Interviewer: We start with a nanobody against UPF0250 protein KA049_00085, from Betaproteobacteria.

Target sequence: MTTPNNPPSALEELMEFPCDFNLKVMGYNQPELVSEVCAIIAANCSDFDPEGNVTTRASSSAKYVALTVMMRAESKAQLDVIYQALHNHPLVKITL

Starting nanobody: EVQLVESGGGLVQAGGSLRLSCVASGISILSAALAWYRQPPGNERDWVATIILGETDYADSVKGRFTVSRDNAKNTLYLQMNSLEPEDTATYYCWDDIKEIWGQGTLVTVSS

The two are predicted to dock like this:
Amino acid sequence: MTTPNNPPSALEELMEFPCDFNLKVMGYNQPELVSEVCAIIAANCSDFDPEGNVTTRASSSAKYVALTVMMRAESKAQLDVIYQALHNHPLVKITL
Amino acid sequence: EVQLVESGGGLVQAGGSLRLSCVASGISILSAALAWYRQPPGNERDWVATIILGETDYADSVKGRFTVSRDNAKNTLYLQMNSLEPEDTATYYCWDDIKEIWGQGTLVTVSS
């Protein structure tokens, strides 16, 4: 019941920071998706390594790609900024 | 935890129709990335259809014959299968594309 402003559900619960966090993103399978998602993470995470902390997988239909981003989450405010930027990105369809 | 439970499989004659159900728990069906796969006897699982945020896509072999739909009140994904052919005989699976979780499958047998 729930969230009129659509924040991610994980951010409504108390989390202990800092913590290791696996951010899941699904978006359109276009050349820019991975690099643009990584740019959003890198702008908000000081020690993010896109080669070591990102895995990709083609979705069931191959029209989409799924990314798992392993990051160190330092605060709720940091995660809120990241989720908002991803939600607003035209190539991103789902974030968890 | 996410669980997917398929039902509705059975024996049907060629040319017939059948509707499969996948009841989800632990997620909202409307915000999930879900797919149907099928595994013919002795073969690998083949992709059938995907629905992501209301956008659908279908394998060429089923376009025009199969339709996915959702019922939010029952948190259920459906696969409507029309004009069934013996080649559609398979165990049909529901798949959560982001959480990477399979259901247990439901067997469809199409007799000639």

How does it sit?

Designer: It covers several target strands and the Ser59–Ser61 loop. In CDR3, Asp97 and Glu100 pair with target Arg57, while Ile98 rests on target Lys24, Met26, Ile94 and Leu96. CDR2 reaches target Tyr28, Tyr64 and Lys93, and framework Tyr37 and Trp47 lean on the serine loop. Numbering is sequential along each chain, not an antibody scheme. All structures and binding effects here are computed, with no binder made or tested.

Interviewer: The first round puts arginine in place of the binder's Lys99. What happens?

Designer: The predicted effect is positive, and this becomes the baseline. Both side chains lie against target Leu96, so that contact doesn't explain it, though binder Trp47 gains a hydrogen bond to the backbone of target Ser60.

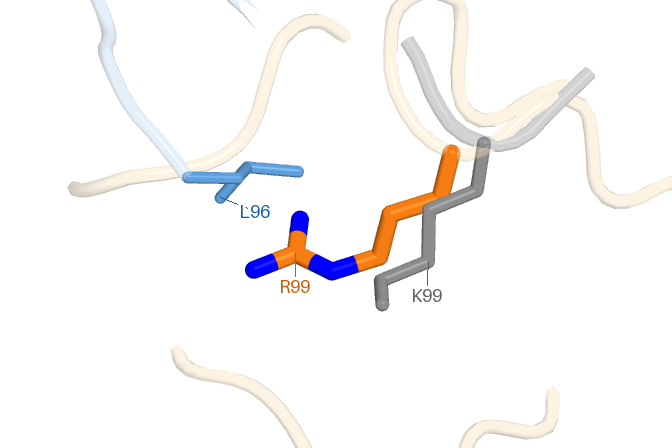
Arginine in place of Lys99 beside target Leu96, with the old side chain gray, the new one orange and the target blue. The close-ups each come from a single predicted structure, whose polar contacts are dashed; the text goes by what most predictions agree on, which may be fewer bonds.

Interviewer: What about serine in place of Asp97?

Designer: It is far less likely to bind, by the model, and is dropped. Aspartate bridges target Arg57 and Ser60, and with serine the binder finds no reliable placement. That bridge may be an anchor.

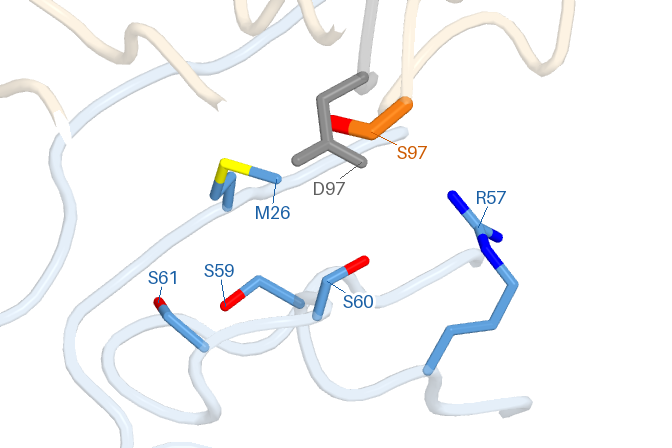
Serine in place of Asp97, with target Met26, Arg57 and Ser60.

Interviewer: And asparagine in place of Asp97?

Designer: It underperforms in silico, so aspartate stays. The neutral amide keeps the backbone hydrogen bond to target Arg57 but loses the salt bridge and the bonds to Ser60. Similar shape apparently cannot replace the charge.

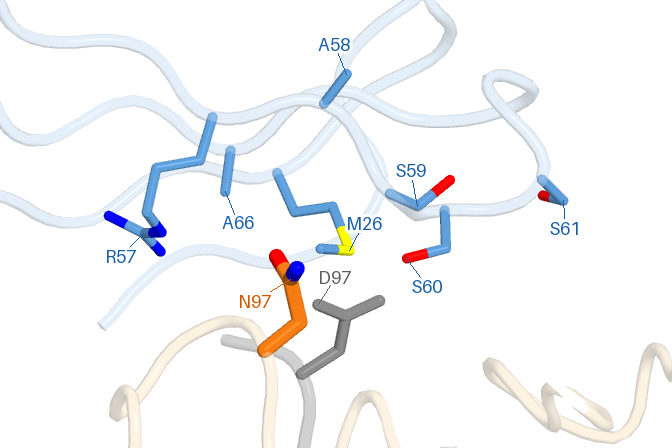
Asparagine in place of Asp97, with target Met26, Arg57 and Ser60.

Interviewer: How does glycine in place of the binder's Asp57 fare?

Designer: It is predicted to diminish binding and isn't kept. Aspartate hydrogen-bonds to target Ser61 and touches Lys63, whereas glycine makes no lasting contact. Binder Glu55 picks up Lys63 but loses its bond to target Tyr28.

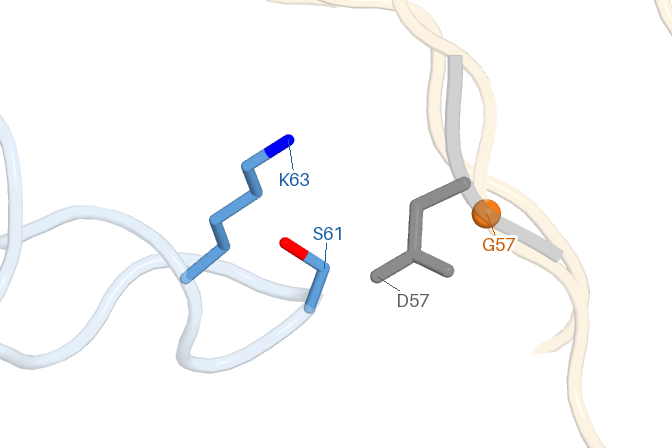
Glycine in place of Asp57, with target Ser61 and Lys63.

Interviewer: Suppose we put glutamate in place of Asp97.

Designer: That outperforms the baseline in silico and replaces it. Glutamate keeps the bonds to target Ser60 and the backbone bond to Arg57, though this model lacks the salt bridge. Binder Tyr37 now bonds to Ser60, while Trp47 and Thr50 stop doing so. The longer acid may fit the loop better, but the contacts are a mixed trade.

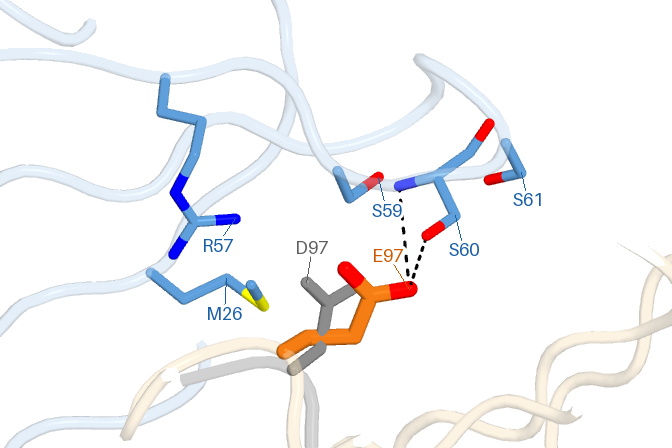
Glutamate in place of Asp97, with target Arg57, Ser59 and Ser60.

Interviewer: Now two mutations together: glutamate in place of Leu53 and phenylalanine in place of Glu97.

Designer: The pair is predicted to be very harmful and is discarded. Phenylalanine spreads over target Met26, Val65 and Ala66 but cannot hydrogen-bond to Ser60, and Glu53 loses leucine's contact with target Ile94. Either could be responsible.

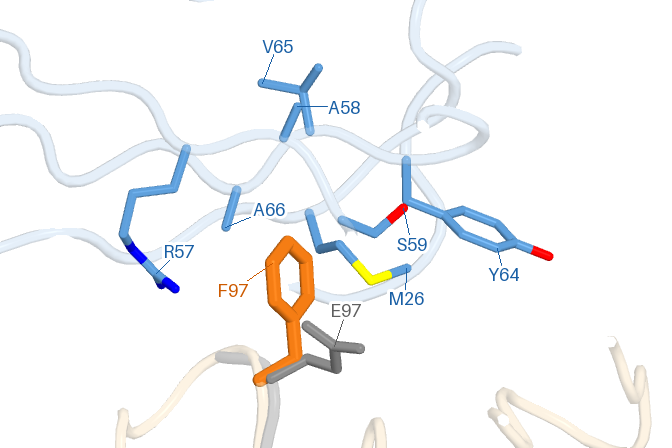
Phenylalanine in place of Glu97, with target Met26, Arg57, Val65 and Ala66.

Interviewer: What of serine in place of Ile52, with phenylalanine in place of Arg99?

Designer: The predicted effect is strongly negative, so neither stays. Serine keeps target Tyr64 but lets go of Met26, while phenylalanine touches Lys24 as well as Leu96. Lost hydrophobic cover at 52 is a plausible cause, but it isn't isolated.

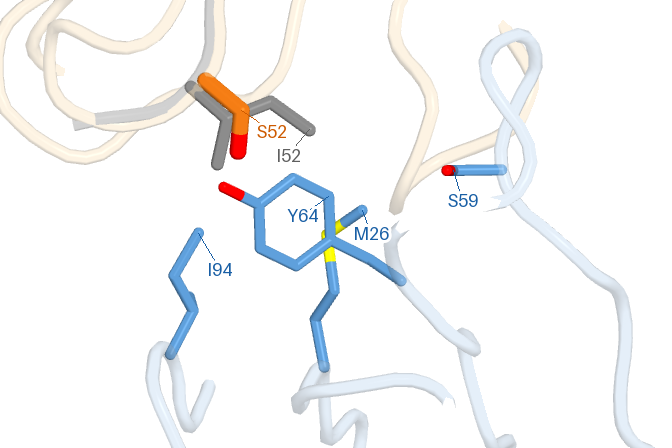
Serine in place of Ile52, with target Met26 and Tyr64.

Interviewer: And histidine in place of Asp57?

Designer: By the model, it is less likely to bind, and aspartate remains. Histidine adds a hydrogen bond to target Tyr64 but gives up the salt bridge that aspartate makes with Lys63 in this baseline. Together with glycine, that suggests an acid suits this spot.

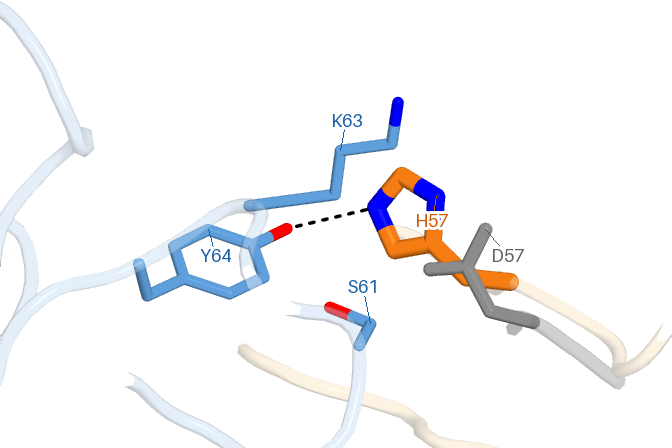
Histidine in place of Asp57, with target Ser61, Lys63 and Tyr64.

Interviewer: What does asparagine in place of Thr50 do?

Designer: It is predicted to be harmless but no real help, so the baseline stands. Threonine only grazes target Ser60 and Ser61, and asparagine hydrogen-bonds to both. Losses elsewhere, including binder Tyr37's bond to Ser60, may cancel the gain.

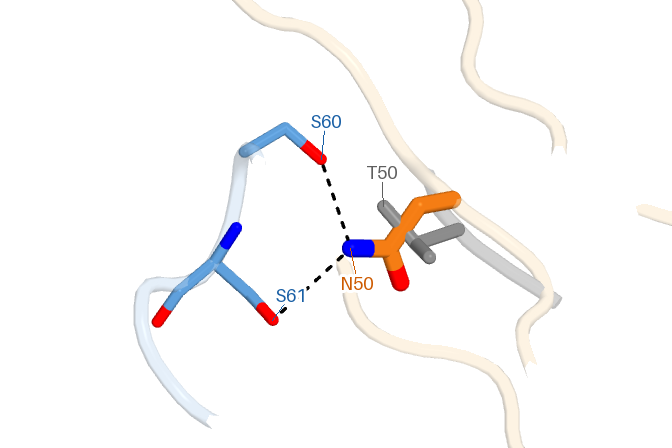
Asparagine in place of Thr50, with target Ser60 and Ser61.

Interviewer: Next is glycine in place of Glu97.

Designer: It underperforms badly in silico and is set aside. No side chain remains to hold target Ser60, and as with serine, the model cannot place the binder with confidence.

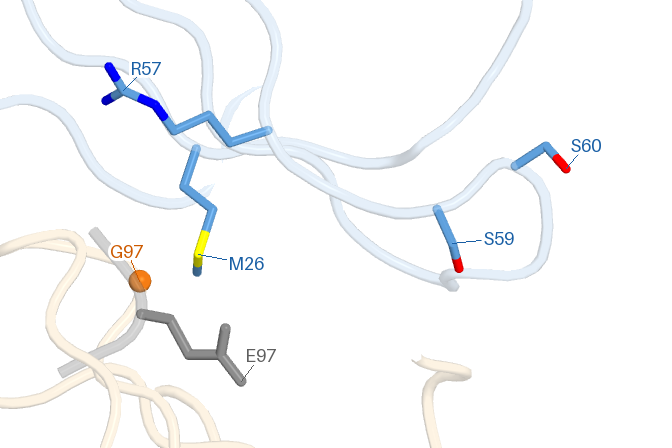
Glycine in place of Glu97, with target Arg57, Ser59 and Ser60.

Interviewer: How about glutamate in place of Thr50, plus leucine in place of Ile52?

Designer: Together they are predicted to boost binding, and both enter the baseline. Glu50 hydrogen-bonds to target Ser59 and Ser61 and to the backbone of Ser60 and Ser61; a carboxylate is a good partner for hydroxyls and backbone amides. Leu52 keeps target Met26 and Tyr64 and adds Lys93 and Ile94. The credit can't be divided.

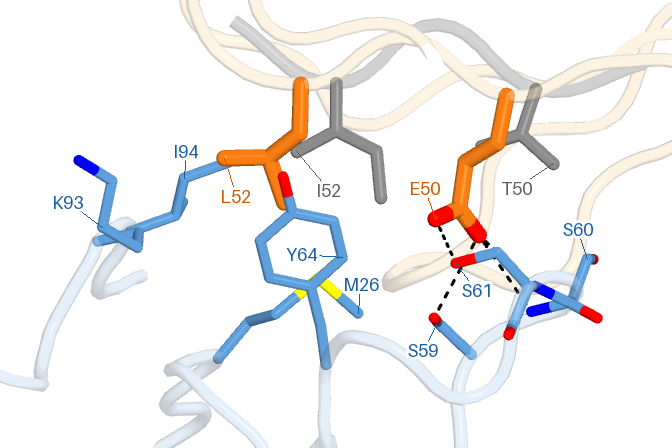
Glutamate in place of Thr50 and leucine in place of Ile52, with target Ser59–Ser61, Tyr64 and Ile94.

Interviewer: Then phenylalanine in place of Asp57, with arginine in place of Glu100?

Designer: This design is much less likely to bind, by the model, and goes no further. The salt bridges to target Lys63 and Arg57 both vanish. The binder shifts, putting Phe57 near target Met26 and Val65, and Arg100 against the backbone of target Asn22 and Leu96. Repulsion between binder Arg100 and target Arg57 may contribute.

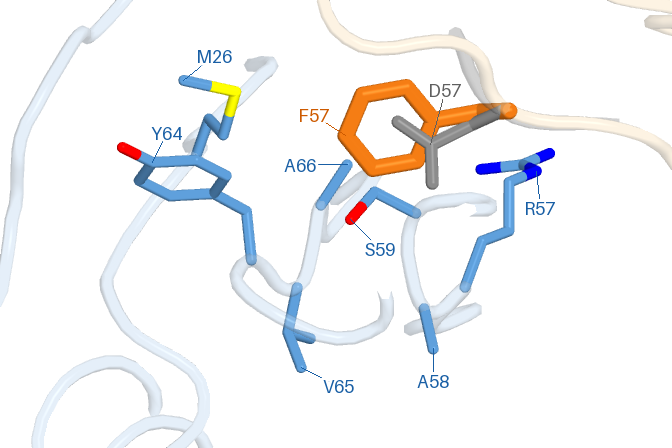
Phenylalanine in place of Asp57, with the old binder overlaid on the new pose, near target Met26, Tyr64 and Val65.

Interviewer: And tyrosine in place of Asp57, with serine in place of Glu97?

Designer: They are predicted to diminish binding sharply, and neither is kept. Tyrosine lies against target Lys63 and Tyr64 without a salt bridge. Serine bonds to target Arg57 but misses Ser60. Both positions have already suffered separately on losing their acids, so both may contribute.

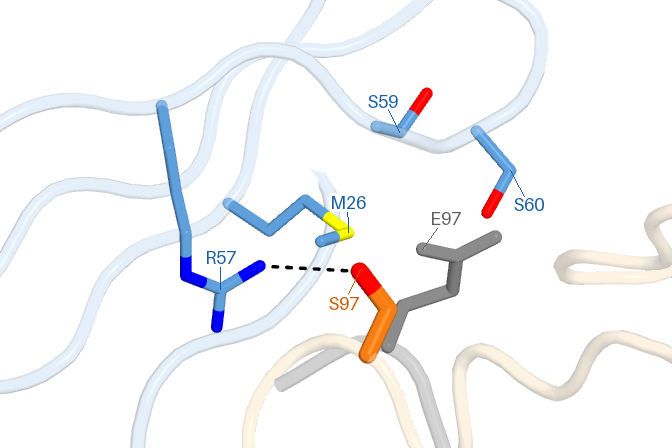
Serine in place of Glu97, with target Arg57, Ser59 and Ser60.

Interviewer: What comes of tyrosine in place of Leu53 and methionine in place of Ile98?

Designer: The combination is predicted to be helpful and becomes the baseline. Tyr53 adds a hydrogen bond to the backbone of target Lys93. Met98 keeps isoleucine's neighbors, reaches target Val25 and makes a backbone bond to Lys24. Its flexible, nonpolar chain may settle well on these strands, though either mutation could supply the gain.

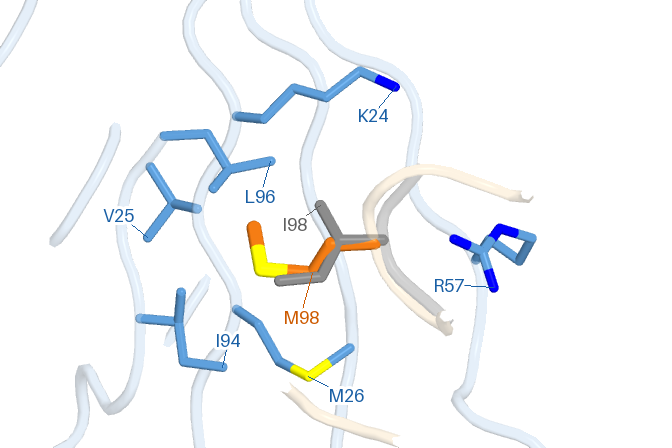
Methionine in place of Ile98, with target Lys24, Val25, Met26, Ile94 and Leu96.

Interviewer: Now threonine in place of Glu50 and leucine in place of Tyr53, both starting residues.

Designer: The predicted effect is negative, so Glu50 and Tyr53 stay. Threonine gives up the hydrogen bonds to the target's serine loop, and leucine touches target Ile94 but loses the bond to Lys93. At least one of those polar attachments seems to matter.

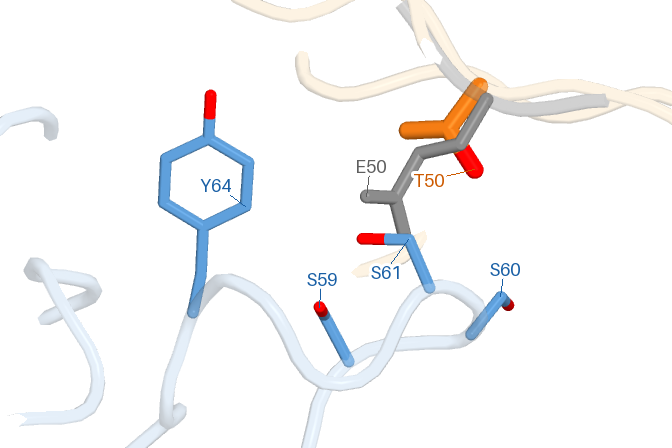
Threonine in place of Glu50, with target Ser59, Ser60, Ser61 and Tyr64.

Interviewer: What about glutamate in place of Met98?

Designer: It is predicted to be very harmful, and methionine stays. Glutamate loses target Lys24 and Val25 and sits against Met26, Ile94 and Leu96. Burying a charge among those nonpolar side chains is probably costly.

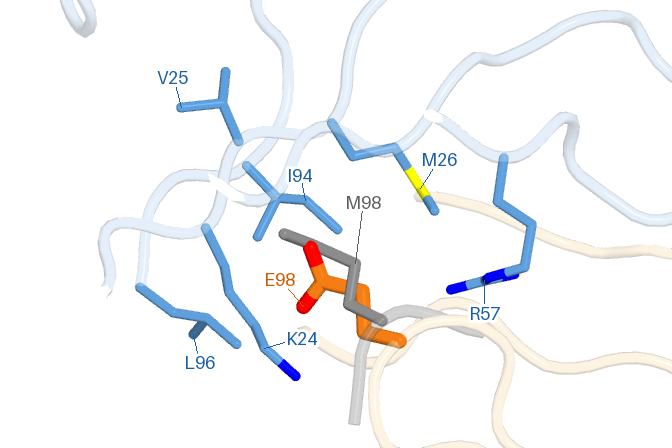
Glutamate in place of Met98, with target Lys24, Met26, Ile94 and Leu96.

Interviewer: And phenylalanine in place of Leu52, with aspartate in place of Glu97?

Designer: The pair underperforms by a wide margin in silico and is dropped. Phenylalanine touches more of the target, adding Met26, Gly27 and Tyr28. Aspartate keeps the salt bridge that Glu97 now makes with target Arg57, but loses Ser59 and Ser60, and binder Glu50 loses its bonds to the loop backbone. Since aspartate reaches Ser60 in the starting design, the bulky ring may be shifting the binder, though that isn't isolated.

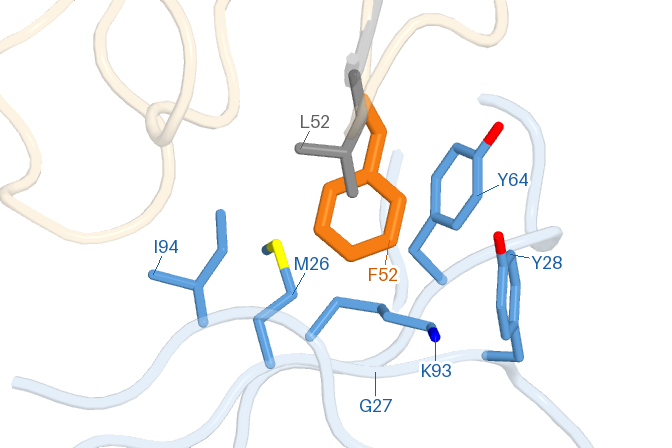
Phenylalanine in place of Leu52, with target Met26, Tyr28, Tyr64 and Ile94.

Interviewer: Which design comes out best overall?

Designer: The one carrying Glu50, Leu52, Tyr53, Glu97, Met98 and Arg99. By the model, it is far more likely to bind than the start, and its interface is confidently predicted.

Final nanobody: EVQLVESGGGLVQAGGSLRLSCVASGISILSAALAWYRQPPGNERDWVAEILYGETDYADSVKGRFTVSRDNAKNTLYLQMNSLEPEDTATYYCWDEMREIWGQGTLVTVSS

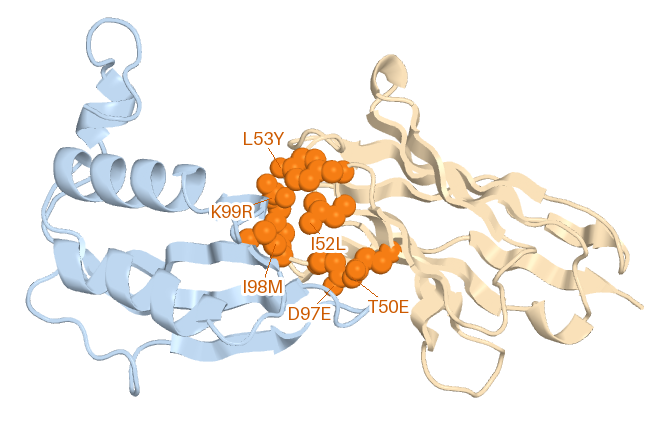
The whole final complex, with the target pale blue, the binder pale orange and the side chains that differ from the start as orange spheres.

Interviewer: So what does this target want from a binder?

Designer: The predictions favor acids facing its serine loop and nearby positive charges. The clearest case is binder position 97, preferably glutamate, holding target Ser60 and Arg57. Asp57 suits target Lys63. Glu50 on the loop and Glu100 beside target Arg57 fit the pattern, though their evidence comes from paired mutations.

On the strands, they favor a nonpolar side chain at binder position 98, such as methionine, covering target Met26, Ile94 and Leu96. The best design also has a medium-sized leucine at 52, tyrosine at 53 against target Lys93, and arginine at 99, which is preferred to lysine.

They argue against neutral residues at binder positions 97 and 57, an acid at 98, and trading the loop's hydrogen bonds for aromatic bulk, however much more surface it touches.